Nanobody designs against a four helix bundle protein from Flammeovirga

Target, the Flammeovirga four helix bundle protein: MEEVVETFWKNELKKDFPEHEKTLNHLFETLDHILDLARDYYLCKHQIRILERREKEELCNQYQETLDELHNELSYFIKKYSNQINYKSK

Starting nanobody, numbered sequentially along the chain: EVQLVESGGGLVQPGGSLRLSCAASGVTFGQGLMGWFRQAPGKGREFVATHILLESSSRTNYADSVKGRFTISRDNAGNSVYLQMNSLRAEDTAVYYCLFNASDIGPGGEEYEYWGQGTQVTVSS

Folding the sequences together gives this model.
């Protein structure tokens, strides 16, 4: 049950960072913090989808602000480690 | 049965302080959004303060009208959420409602939303 849910979080994240799948797979294995960020990212996207359908604009806005911050954090880590991998593994 | 019960409201003079409490039963305040909304007579319910708790972080937001005067906080051990209200003004007069919004994580998870019954705050000379 938890393994299925965790795979789902990872797949949702890869949809929004499609050109970075290899970097993300590496990060999931090496940085525990990235898995926490992926779970939080999925939770926010999930809640936004539901709240939009229920027309809960203010609550949606609250989650959207958090999602934007999570996206920025993930982008930073992906860019940082993608550059390092490219220099070293050529 | 899930219940959110607000307490701590009352009558206070302008410039005074109050601390609202929201205690949950039938549900544990966990990851998700906890918050305070208020409704003045003849008006719609409006956002006051929210706290989103996540695995890696948390985020707190305030309505512009209360920033710097109100502070939301939580006590996981007591399964409670608080609103510290300082420098109260007449326009803060309203019924204050506690909110918990969350969902089960994963495929097919359901969203849930619980509101308290409200506590009256009156700011008057």
């Amino acid at each position: 049950m938890e393994e299925v849910v965790e795979t789902f979080w990872k797949n949702e994240l890869k949809k929004d960072f499609p050109e970075h799948e290899k970097t993300l797979n590496h990060l999931f294995e090496t940085l525990d913090h990235i898995l926490d960020l992926a779970r939080d990212y999925y939770l926010c996207k999930h809640q936004i989808r539901i709240l939009e359908r229920r027309e809960k604009e203010e609550l949606c806005n609250q989650y959207q602000e958090t999602l934007d911050e999570l996206h920025n954090e993930l982008s930073y880590f992906i860019k940082k480690y993608s550059n390092q991998i490219n220099y070293k593994s050529k | 049965e899930v219940q959110l019960v607000e307490s701590g409201g009352g009558l206070v003079q302008p410039g005074g302080s109050l601390r609202l409490s929201c205690a949950a039963s039938g549900v544990t305040f966990g990851q998700g959004l906890m918050g305070w909304f208020r409704q003045a007579p003849g008006k719609g319910r409006e956002f006051v303060a929210t706290h989103i708790l996540l695995e890696s972080s948390s985020r707190t937001n305030y309505a512009d009208s209360v920033k710097g005067r109100f502070t939301i906080s939580r006590d996981n051990a007591g399964n409670s959420v608080y609103l510290q209200m300082n420098s109260l003004r007449a326009e803060d007069t309203a019924v204050y409602y506690c909110l918990f919004n969350a969902s089960d994580i994963g495929p097919g998870g359901e969203e849930y939303e619980y509101w308290g019954q409200g506590t009256q705050v009156t700011v008057s000379s």

All structures and binding effects here were predicted by computation, and none were measured.

The first design was I105L+E113L, in CDR3 of the starting nanobody. I105 had packed on target Y42 and L43, and E113 had formed salt bridges with target R54 and K56. The result was predicted to bind as tightly as the parent, which was kept. L105 added target W9 and R39, while L113 lay on target L59, so new packing may have offset the lost charge pairs.

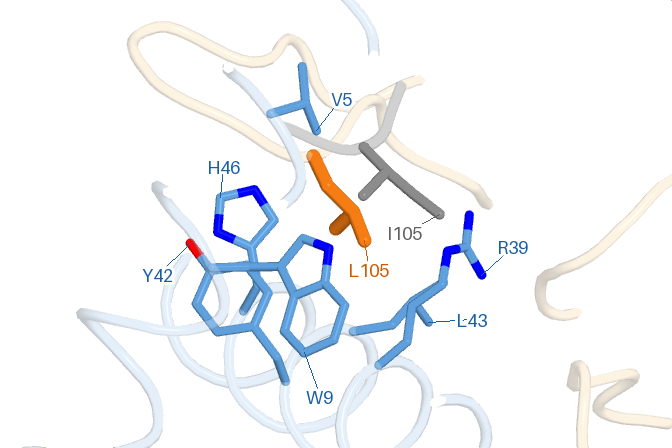
I105L near target W9, R39, Y42 and L43, with the old side chain gray, the new one orange and target residues blue. Dashes in these pictures mark polar contacts in a single prediction; the text goes by what most predictions agree on, which may be fewer bonds.

S57G+G109S changed a CDR2 residue that grazed target D40 and a CDR3 residue that grazed target H46. The modelled complex seemed just as tightly bound. Neither replacement held a steady contact, suggesting that these positions contributed little.

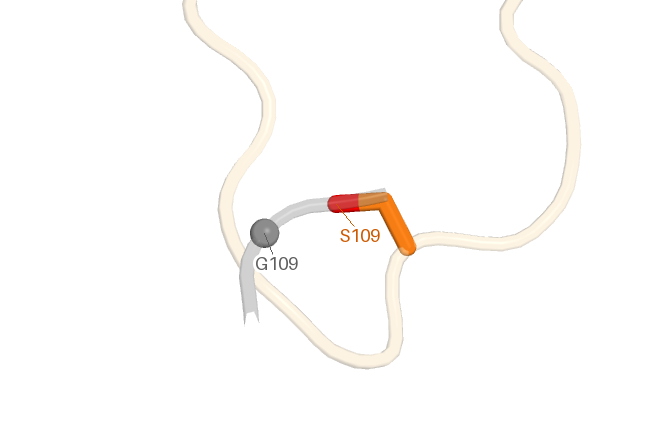
G109S, with the old binder laid onto the new pose and no target residue near enough to draw.

L33V+E113G removed those same salt bridges and shortened CDR1's L33, which had packed on target L59, Q62 and Y63. The predicted effect on binding was unfavorable. V33 only brushed target L59 and Y63, and G113 had no steady partner. Valine was probably too short for this patch, though glycine also offered no packing to replace the charge pairs.

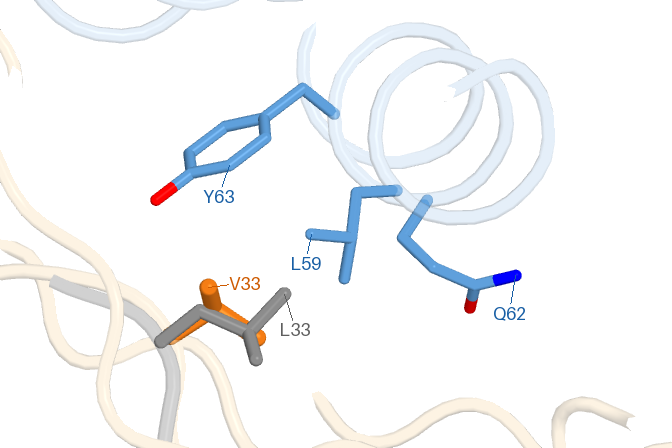
L33V beside target L59, Q62 and Y63.

T50L+N101V replaced two hydrogen-bonding residues: CDR2's T50 had bonded to target Q62, and CDR3's N101 to target Q47 and Y63. The prediction read as a probable loss in affinity. L50 still packed on target Q62, but V101 made only glancing contacts. Neither side chain could hydrogen-bond, which likely left polar target groups poorly paired.

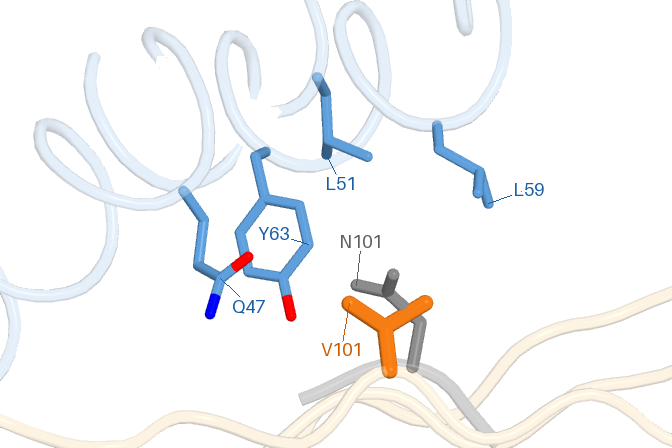
N101V among target Q47, L51, L59 and Y63.

I105L was then made alone, at the residue resting on target Y42 and L43. Predicted binding stayed put. Leucine kept both contacts and added target R39, so one aliphatic side chain apparently served as well as another.

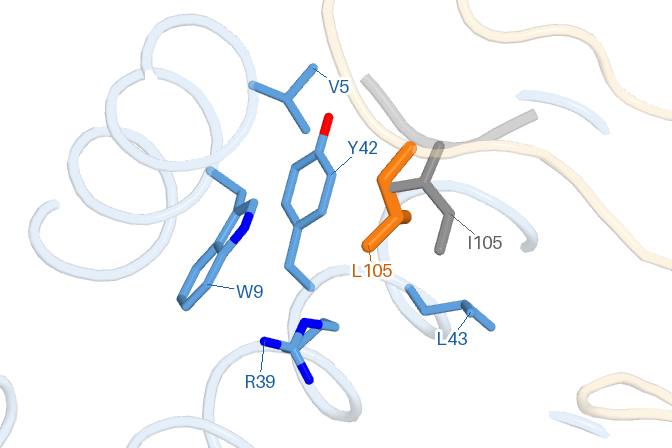
I105L beside target R39, Y42 and L43.

E111S replaced a CDR3 glutamate that packed on target I50 and R54 and formed a salt bridge with the latter. This nanobody was predicted to bind more tightly and became the parent. S111 kept the I50 contact, hydrogen-bonded to target Q47 and made a backbone hydrogen bond with target R54. Binder G109 also gained a backbone bond to target H46. A small hydroxyl side chain probably let the loop settle better than the long acid had.

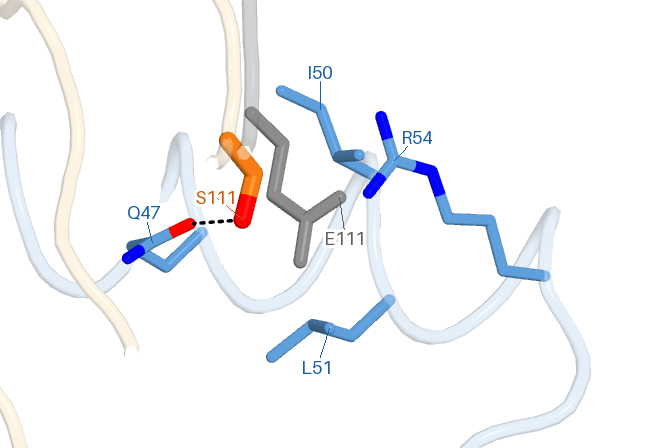
E111S with target Q47, I50, L51 and R54.

D104Y+S111G removed that serine's side chain and enlarged CDR3's D104, which had skimmed target H46. The modelled complex seemed more loosely bound. G111 retained only the backbone bond to target R54, and Y104 found no firm contact. Losing the hold on target Q47 and I50 was a plausible cause, although the tyrosine may have contributed.

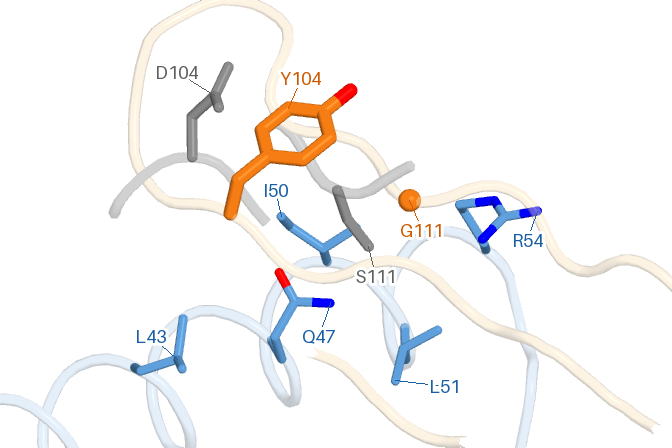
D104Y+S111G near target L43, Q47, I50 and R54.

E110A+S111T altered the same serine, with its Q47 bond and I50 packing, and binder E110, which had a salt bridge with target R54. The predicted effect was null. T111 preserved both side-chain contacts, while A110 had no steady partner. Threonine's hydroxyl apparently stood in for serine's, and the salt bridge seemed dispensable.

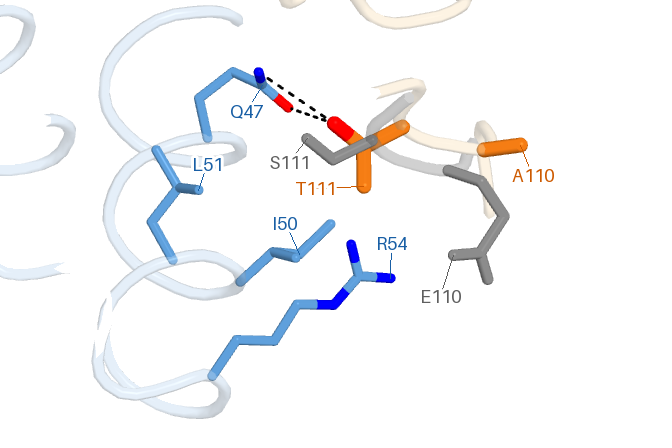
E110A+S111T near target Q47, I50 and R54.

E55Y replaced a CDR2 glutamate that lay against the like-charged target D36 and bonded through its backbone to target D40. The prediction suggested no real difference in affinity. Y55 kept that bond and packed on target D36, R39 and D40. Any relief of repulsion may have been offset by losses elsewhere, including binder Q31's hydrogen bond to target R39.

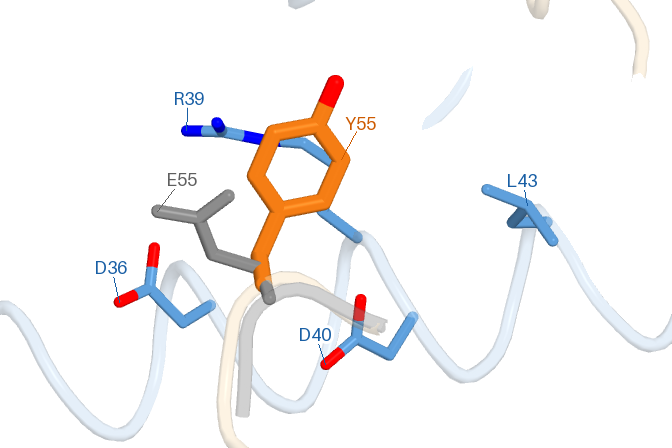
E55Y beside target D36, R39 and D40.

A102N+S103F changed two CDR3 residues at target Q47, which A102 had grazed and S103 had packed on. Predicted binding went up, and this design became the parent. F103 spread across target L43, Q47 and Y63, while N102 had no steady contact. The ring's burial of nonpolar surface was the likelier explanation, despite binder N101 losing its bond to target Q47, but neither edit was tried alone.

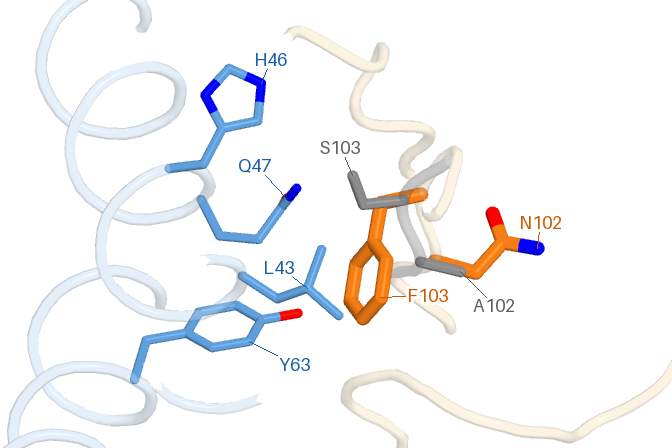
A102N+S103F with target L43, H46, Q47 and Y63.

L33S put a small polar residue in place of the leucine covering target L59, Q62 and Y63. The result was a looser predicted binder than the parent. S33 hydrogen-bonded to and packed on target Y63 but lost the other two partners. The pose shifted, and binder F37 and T50 lost contacts too, suggesting that leucine's bulk helped seat the nanobody.

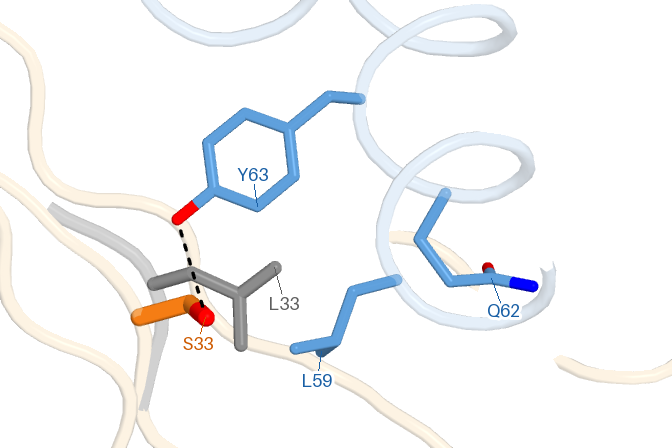
L33S beside target L59, Q62 and Y63.

Q31H+S111P changed CDR1's Q31, hydrogen-bonded to target R39, and S111, bonded to target Q47 and R54. The modelled complex seemed less tightly bound. H31 hardly reached target R39, and P111 packed on target Q47 and I50 without either hydrogen bond. Proline, lacking both a hydroxyl and a backbone NH, was the likelier cause, since Q31's bond had been lost before without penalty.

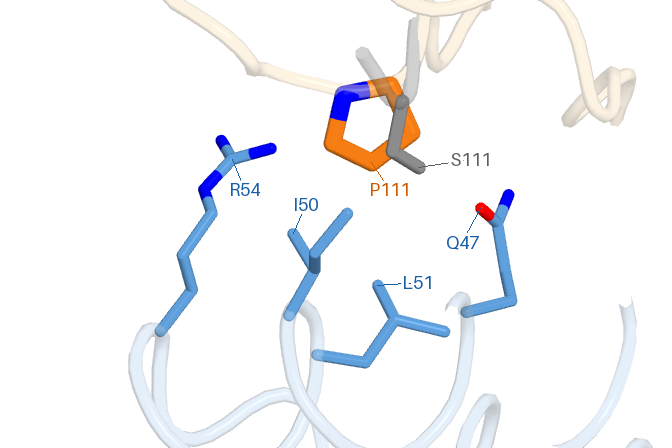
S111P with target Q47, I50 and R54.

E55Y+I105V was made where, in this parent, E55 packed on target D36 and R39, and I105 on target W9 and R39. The effect on binding was predicted to be neutral. Y55 extended its packing to target D40 and L43, while V105 only brushed target L43. The changes may have cancelled, or neither mattered much.

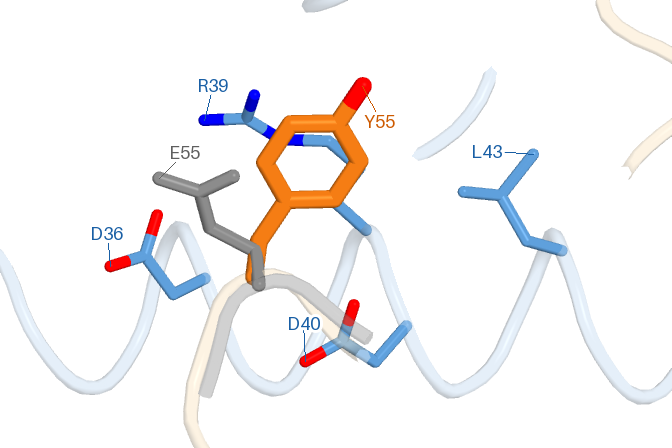
E55Y with target D36, R39, D40 and L43.

L54S+G108Y replaced CDR2's L54, packed on target D40, and CDR3's G108, whose backbone bonded to target Y42. The prediction pointed to a large loss in affinity. S54 hydrogen-bonded to target D40, and Y108 packed on target F8 but lost the backbone bond. The loop may have needed glycine's flexibility, or position 54 leucine's bulk; the two could not be separated.

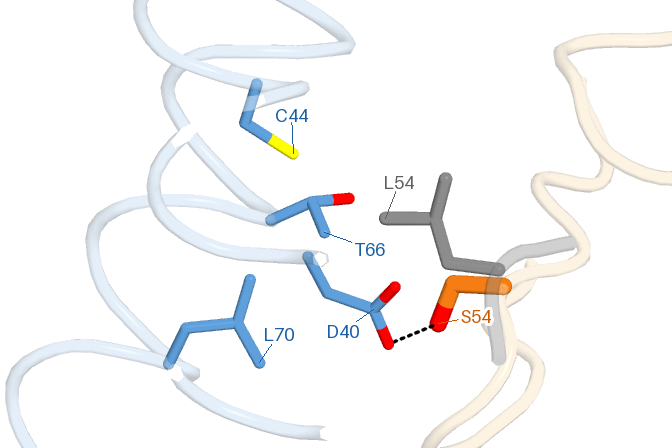
L54S among target D40, C44, T66 and L70.

E55Y+P107L again replaced the glutamate by target D36 and R39, along with a CDR3 proline resting on target V5 and F8. Predicted binding held level. Y55 packed as it had with I105V, while L107 kept target F8 and traded V5 for Y42 and H46. This patch seemed to accept either nonpolar residue.

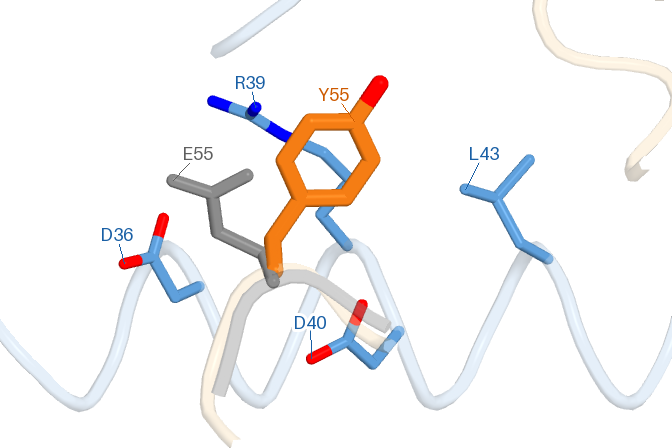
E55Y against target D36, R39, D40 and L43.

Q31E+I105V changed two residues touching target R39, Q31 through a hydrogen bond and I105 through packing. The design was predicted to bind about as tightly as the parent. E31 formed a salt bridge with target R39 but sat near the acidic target D40, so attraction and repulsion may have balanced. V105 packed on target L43 instead.

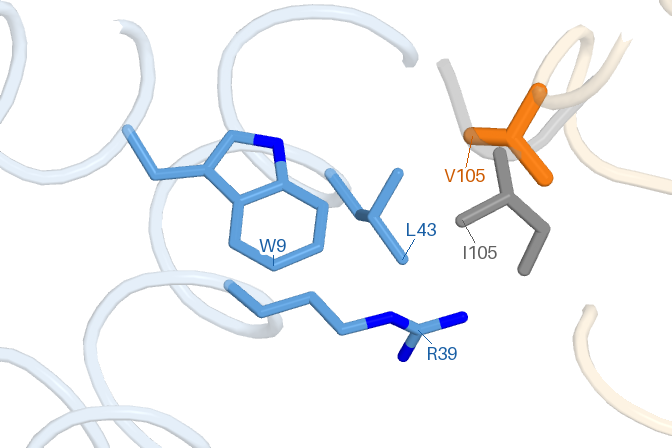
I105V near target W9, R39 and L43.

L33Y+I105E replaced the leucine on target L59, Q62 and Y63 and the isoleucine on target W9 and R39. The modelled complex seemed far more loosely bound. Y33 kept all three partners, but E105 had none, and binder F37, T50 and I52 each lost a contact. The larger ring may have crowded its neighbors, or the charge may have been ill suited to a site that had accepted aliphatic residues.

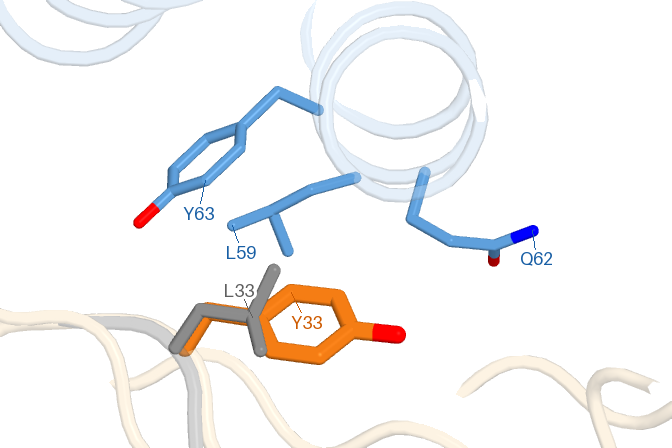
L33Y against target L59, Q62 and Y63.

R59H+G106V changed CDR2's R59, which formed salt bridges with target E65 and E69, and CDR3's G106, which skimmed target Y42. The predicted effect was favorable, and both edits were kept. H59 hydrogen-bonded to both glutamates. V106 touched target W9, Y42 and L43 only lightly, while binder P107 gained packing on W9 and I105 lost it. Histidine may have paired well with less flexibility to give up, or valine may have steadied the loop; the contacts did not settle which.

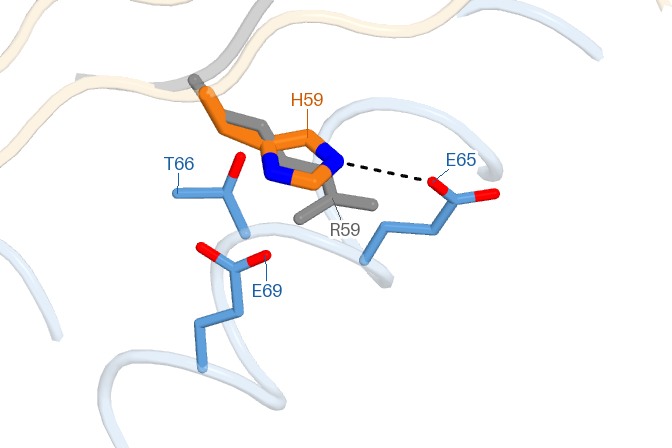
R59H with target E65, T66 and E69.

The best design carried R59H+A102N+S103F+G106V+E111S and was predicted to bind far better than the start, with a confidently modelled interface.

Final sequence: EVQLVESGGGLVQPGGSLRLSCAASGVTFGQGLMGWFRQAPGKGREFVATHILLESSSHTNYADSVKGRFTISRDNAGNSVYLQMNSLRAEDTAVYYCLFNNFDIVPGGESYEYWGQGTQVTVSS

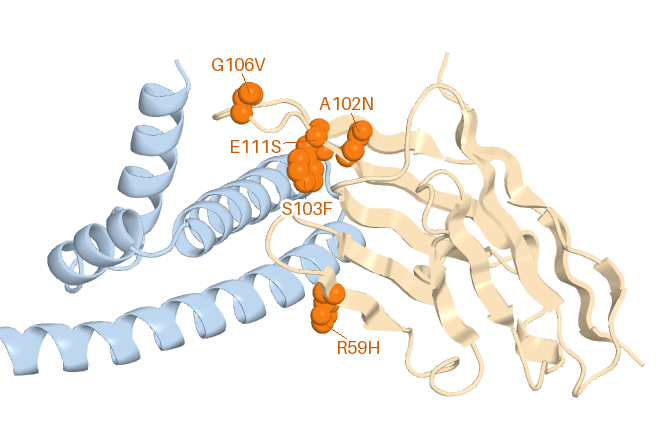
The whole final complex, with the target pale blue, the binder pale orange and side chains that differ from the start as orange spheres.

Overall, the predictions favored well-fitted packing and hydrogen bonds over salt bridges. The target's L59, Q62 and Y63 patch was best served by leucine at binder position 33, supported by F37, F47 and I52, with hydrogen bonds from T50, N61 and N101. In CDR3, the favored designs had an aromatic ring at 103 over target L43, Q47 and Y63, a small hydroxyl residue at 111 for target Q47 and I50, and nonpolar residues at 105 to 107. In CDR2, binder L54 and S56 held target D40, and H59 paired with target E65 and E69.

The clearest thing to avoid was shrinking binder L33, as with serine. Predicted binding also fell in paired edits that put glycine or proline at 111, removed the polar groups at 50 and 101, or, most sharply, introduced L54S+G108Y or L33Y+I105E. Tyrosine at 55 and an acid at 31 brought no predicted gain.